The target is the bacterial nucleoid-associated protein FQB35_14680.

Target sequence: MAKGRGKMPMMPGNMNNMLKQVQKMQKQMEKMQAELEEKEVEASAGGGAVSVKVNGKKELLDVKIQPEVVDPDDIEMLQDLIIAAVNEAMRKAEDMMNAEMGKITGGINVPGLF

Starting minibinder sequence: DKEIETYIKRYPDGSILSLIIIKEPSDIPGYTRVTLILTFKNKKEERTWTLIFNVSKKGKLEFFKYSYSDRRLNQ

Here is the predicted structure of the unmutated complex.
Amino acid sequence: MAKGRGKMPMMPGNMNNMLKQVQKMQKQMEKMQAELEEKEVEASAGGGAVSVKVNGKKELLDVKIQPEVVDPDDIEMLQDLIIAAVNEAMRKAEDMMNAEMGKITGGINVPGLF
Amino acid sequence: DKEIETYIKRYPDGSILSLIIIKEPSDIPGYTRVTLILTFKNKKEERTWTLIFNVSKKGKLEFFKYSYSDRRLNQ
């Protein structure tokens, strides 16, 4: 059995302080979420043959394809380049959002967290 | 083997802030997974953040990931 299992009653003053800290964190996360949704990230594949731009909402904003990789006899290469660029852009967007949100939550002081 | 705690604050304007803390064994040996589910709800919308940490035996935060949702509510 872990020490402090389950719910432990808090004194009214301690609960107010904890909930104020949580509310402050919630407001900071709201602001950061709104900012991150507007941020754009880019990725490319094939040395720039295909480049892709997405935002923090994971919306695809732009796809640029160099004419040299548009070959009717090799559509599969173009498809692979697009997939690679999009997947990388999505990964970058997720990493950016986790990193920035982690800065806010790294200072969490919530009783019972650990 | 989950431990779950819930805290709720209600505001005079009718909005609600809730926090759910979930502690469970992590996929990483020797770590505890701590999940915070933070919800703010008012008359127009409900916003939820889910924050996930892996916490070592010594209390060190090792991993962070989050998700976010926003849901509009009818009047």

All structures and effects on binding described here are computational predictions, not measurements.

For predicted binding to the target, L36→Y/R47→E is very harmful. In the starting design, the first reference, binder L36 in strand 3 rests against target L113, and R47 in strand 4 forms a salt bridge with target E30. The variant cannot be placed reliably on the target. Charge reversal beside E30 and crowding by tyrosine are both plausible causes.

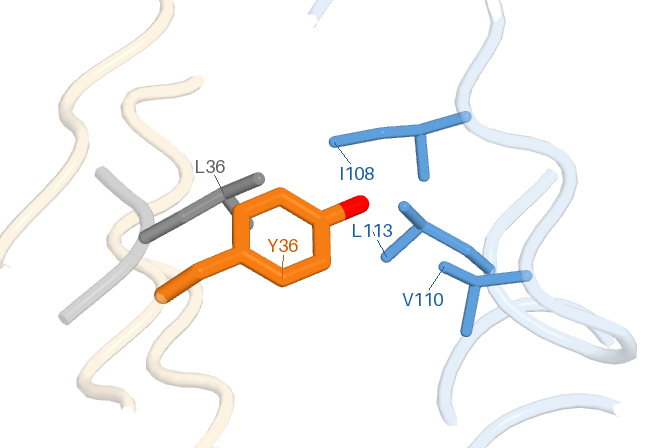
L36→Y near target I108, V110 and L113, with the old side chain gray, the new one orange and target residues blue. Here and below, any dashes link polar atoms that lie close in one sampled model; the text follows the consensus of the predictions, so the two can differ.

With R47→D, the modelled association with the target deteriorates sharply. No reliable pose remains, so this mutation alone suffices to disrupt the complex. Arginine both lies along target E30 and pairs with its charge, whereas aspartate is shorter and would be expected to repel it.

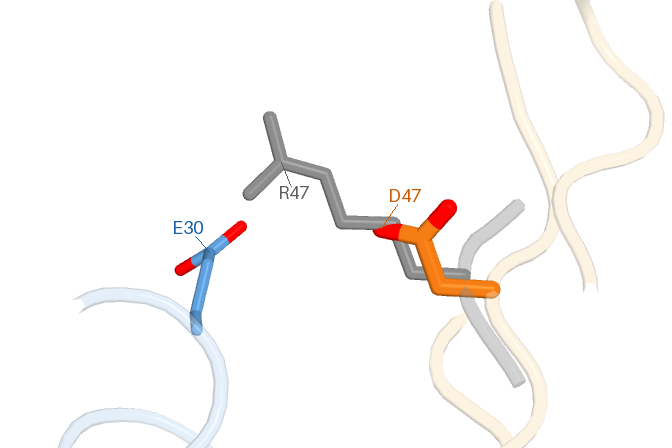
R47→D beside target E30.

Y7→S is predicted to render the binder less sticky toward the target. Y7, in strand 1, lies against target M18. Serine touches target M15 instead, and binder Y11 stops packing against target Q23. The small polar side chain probably covers this methionine-rich helical surface less well than an aromatic ring.

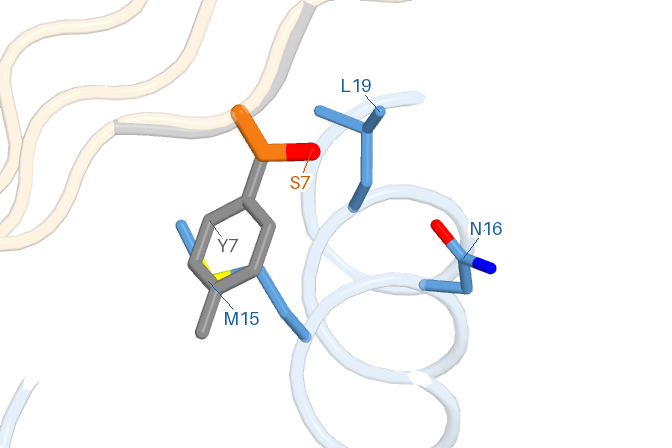
Y7→S near target M15, N16 and L19, with the old binder superposed on the new pose.

In this binder, I21→P greatly reduces predicted binding. I21 only grazes target V110, yet the variant has no dependable binding mode. Proline lacks a backbone amide hydrogen and may distort strand 2, which would matter more than losing so slight a contact.

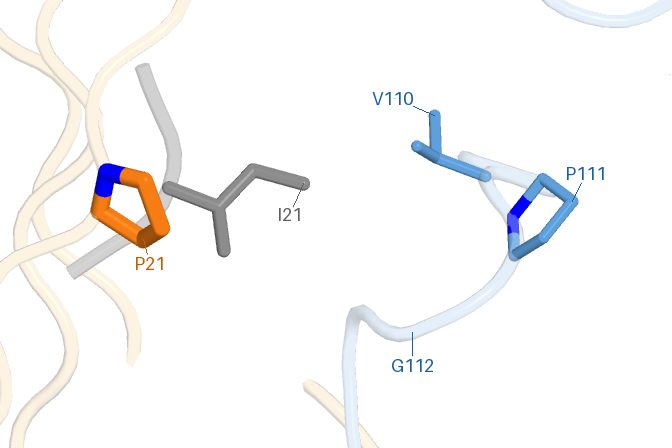
I21→P near target V110, P111 and G112, with the variant superposed on the reference pose.

Computed binding with E3→Q/R47→L worsens markedly. Binder E3, in strand 1, has no persistent target contact in the reference, and the variant's placement is uncertain. Leucine at 47 cannot form the salt bridge to target E30. This suggests that the site needs a positive charge, not merely the absence of a negative one, although E3→Q may contribute.

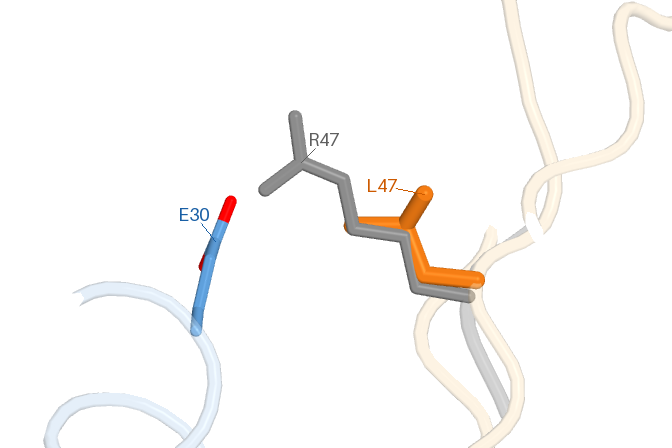
R47→L beside target E30.

Against the reference, the K9→R/Y68→I variant is predicted to bind much more weakly. In strand 1, arginine packs against target L19, which lysine only brushed. In strand 5, isoleucine keeps the tyrosine's contact with target Q33. However, binder Y11, L36 and F40 lose their packing against target Q23, L113 and Q26, respectively. The loosening is widespread and cannot be assigned to either mutation.

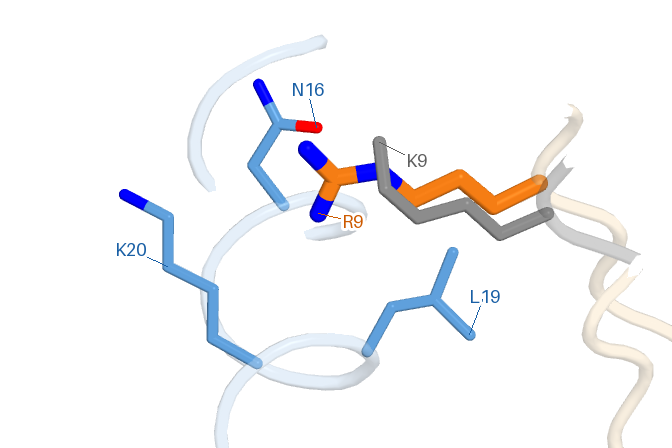
K9→R near target N16, L19 and K20.

For modelled binding, K9→L/Y68→K is strongly detrimental. The light touch of binder K9 on target L19 and the packing of Y68 on target Q33 give way to an unresolved pose. Both variants that replace Y68 fare badly, hinting that its ring is useful, but both also alter K9.

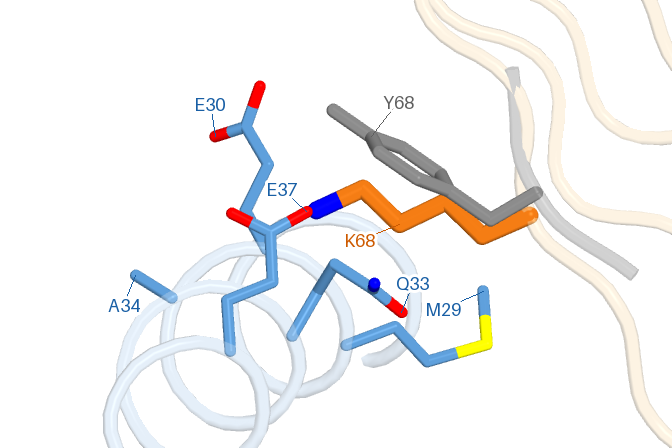
Y68→K near target M29, E30, Q33 and E37, with the variant superposed on the reference pose.

With K23→R/L61→P, the predicted association improves. In strand 2, arginine keeps the lysine's hydrogen bond to the backbone of target G112 but not its packing on target L113. In strand 5, proline lies against target F114, as leucine did. The binder shifts on the target, and these contacts neither explain the gain nor show which mutation provides it. This variant becomes the reference.

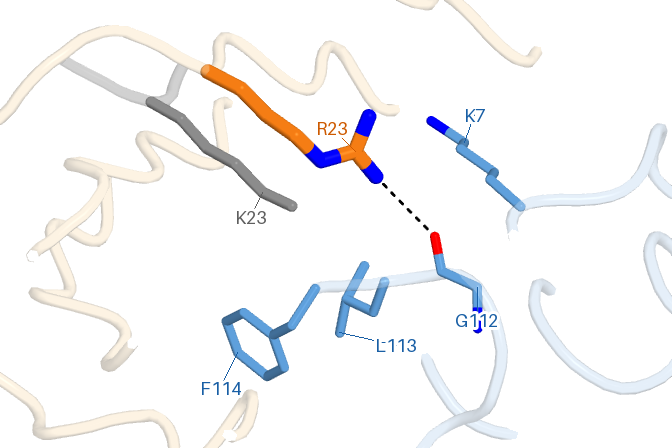
K23→R near target K7, G112, L113 and F114.

V34→P/L51→R is expected to leave the binder far less sticky toward the target. In the reference, V34 in strand 3 meets target F114, and L51 in strand 4 sits against target M29 and T105. No trustworthy complex emerges for the variant. Proline may disturb the sheet, and arginine would bring a charge into a largely nonpolar patch.

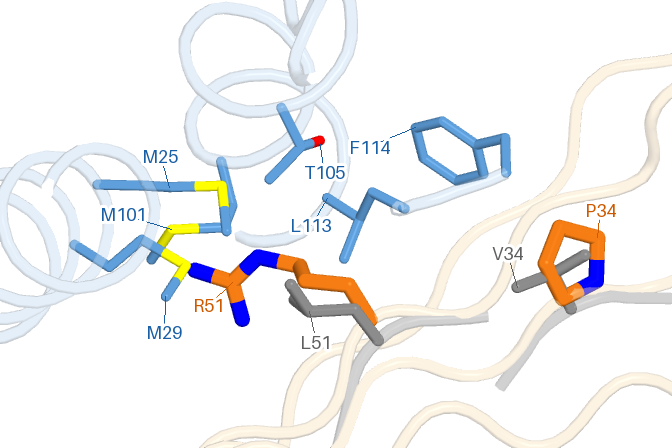
V34→P/L51→R near target M29, T105, L113 and F114, with the variant superposed on the reference pose.

In this binder, L51→H/F63→S substantially reduces computed binding. Histidine still packs on target M29 and hydrogen-bonds to target T105. In strand 5, F63 covered target G102 and T105, whereas serine makes no lasting contact. The pose moves, bringing binder L19 against target V22. The new contacts apparently fail to compensate for replacing two hydrophobic side chains with polar ones.

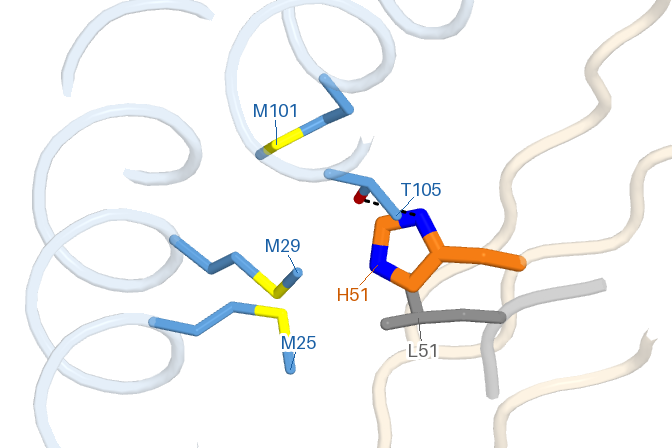
L51→H near target M25, M29, M101 and T105.

Predicted binding with Y66→L worsens greatly. Y66, in strand 5, hydrogen-bonds to target Q33, packs against target M97, N98 and M101, and makes a backbone hydrogen bond with N98. Leucine retains only the M101 contact, while the pose shifts and binder L19 reaches target V22. Tyrosine seems to suit this site because its broad ring and polar tip link separate helical segments.

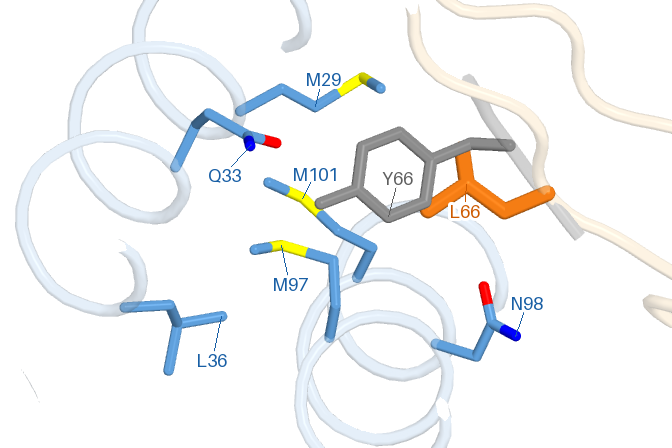
Y66→L near target Q33, M97, N98 and M101.

The K9→I variant and the reference are predicted to bind about equally. K9 packs on target L19 in this reference, and isoleucine touches both that residue and target Q23. In a shifted pose, binder L19, L36 and L38 gain contacts with target V22, F114 and M25, respectively. The added contacts bring no clear benefit, and K9 is retained.

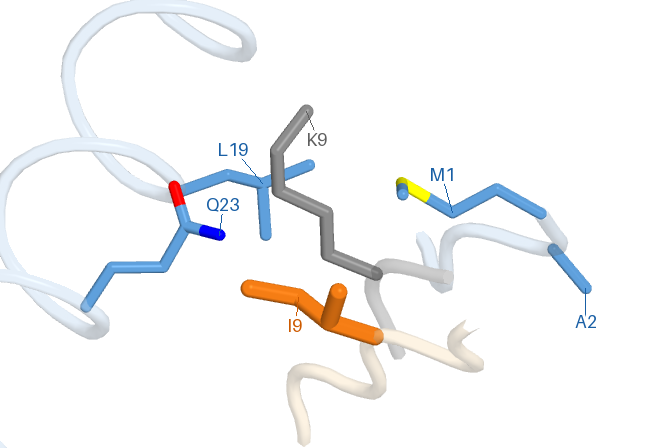
K9→I near target M1, A2, L19 and Q23.

For computed binding to the target, F64→I is beneficial. Neither side chain at this strand 5 position contacts the target consistently. The binder nevertheless settles differently, with its L19 now against target M18 and V22 and its L36 against target F114. The effect is presumably indirect, perhaps through the shape of the sheet. The mutation joins K23→R/L61→P in the reference.

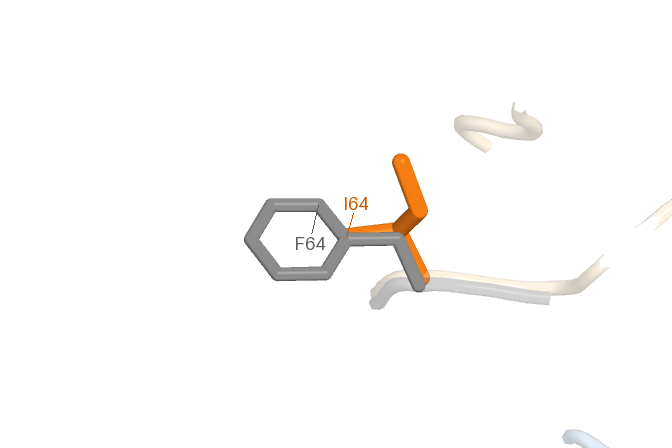
F64→I, with no target residue near enough to be drawn.

With V55→L, the modelled association deteriorates. Both residues at this strand 4 position contact target F114, but binder L19 loses target M18 and binder L36 loses F114. The longer leucine may hold the target's terminal phenylalanine in a way that suits the surrounding packing less well.

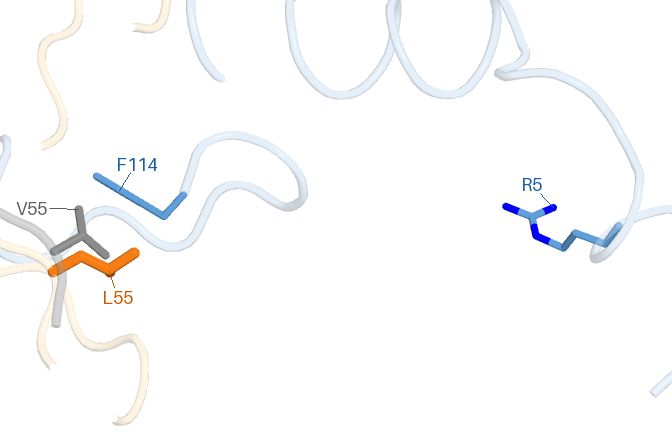
V55→L near target R5 and F114.

F53→Q is predicted to make the binder much less sticky toward the target. F53, in strand 4, packs against target T105 and F114, whereas glutamine only skims T105. Binder K9, L17 and R23 gain contacts, but binder Y7, Y11 and L19 lose packing on target L19, Q23 and M18, respectively. The nonpolar ring probably helps seat the target's helix and tail together on the sheet.

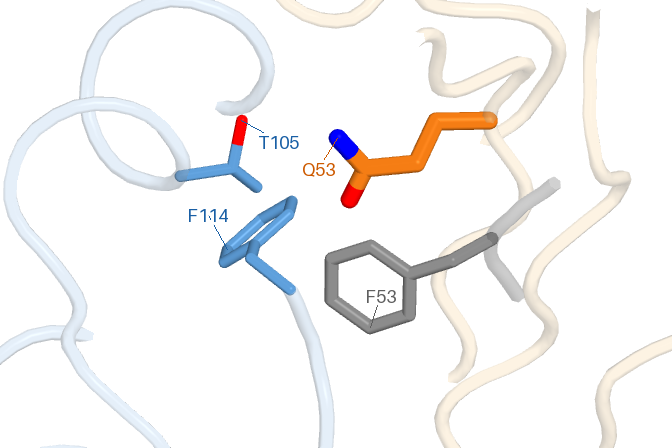
F53→Q near target T105 and F114.

In this binder, L38→Y/Y66→F severely reduces predicted binding. L38, in strand 3, lies against target V22 and Q26 in the reference, and the variant adopts no convincing pose. Tyrosine may be too bulky there, while phenylalanine at 66 lacks the hydroxyl needed to hydrogen-bond to target Q33. The two effects are not separated.

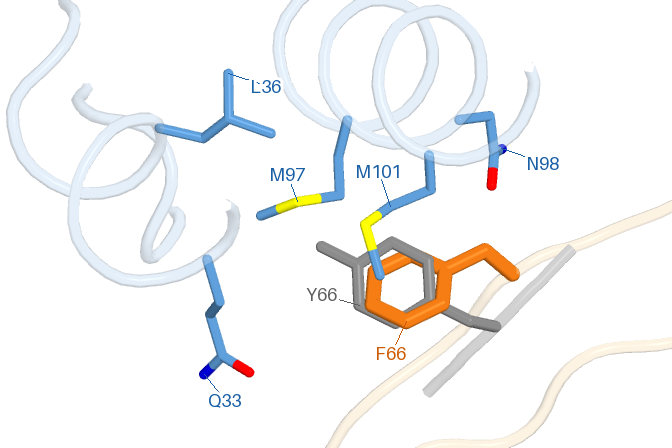
Y66→F near target Q33, L36, M97, N98 and M101.

Modelled binding with R23→Y worsens considerably. The hydrogen bond to the backbone of target G112 disappears, and the binder takes a different pose in which tyrosine merely grazes target P72 and I75. The flexible, positively charged side chains of lysine and arginine appear better suited to this backbone site than a rigid ring.

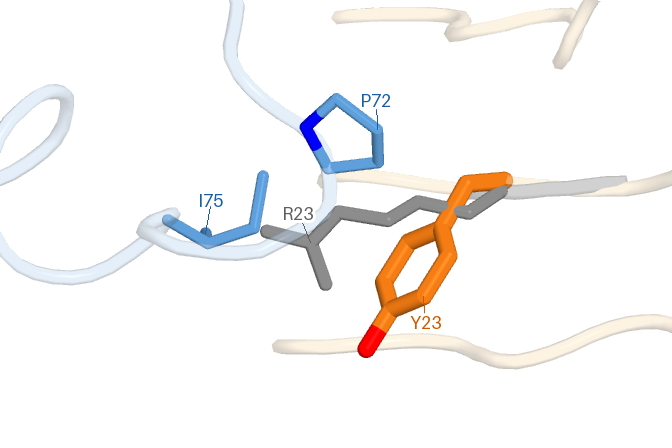
R23→Y near target P72 and I75, with the old binder superposed on the new pose.

The best design overall carries K23→R/L61→P/F64→I. It is predicted to bind far better than the starting design, with a confidently modelled interface.

Final sequence: DKEIETYIKRYPDGSILSLIIIREPSDIPGYTRVTLILTFKNKKEERTWTLIFNVSKKGKPEFIKYSYSDRRLNQ

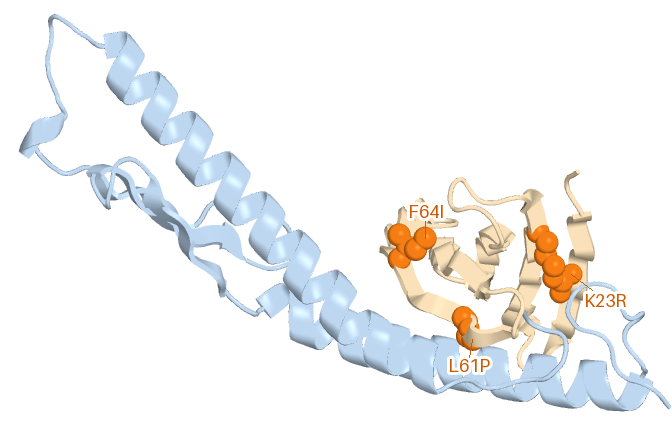
The final complex, with the target pale blue, the binder pale orange and the side chains that differ from the start as orange spheres.

The predictions favor a largely hydrophobic sheet face laid across this target's helices and C-terminal tail. Large aromatic side chains suit binder positions 7, against target M18 and its neighbors, and 53, against target T105 and F114. Tyrosine is favored at 66, joining target Q33 to M97, N98 and M101. Binder L19, L36, L38, W49, L51 and F63 extend the nonpolar surface, though none is tested alone. Beside target F114, valine is preferred to leucine at 55, and proline is accommodated at 61. Away from the contact surface, isoleucine is preferred to phenylalanine at 64.

The favored polar anchors are arginine at 47, paired with target E30, and arginine or lysine at 23, bonded to the backbone of target G112. Binder position 9 accepts lysine or isoleucine. The predictions argue against removing either anchor's positive charge, putting polar residues in the hydrophobic patches, or introducing proline at 21 and possibly 34.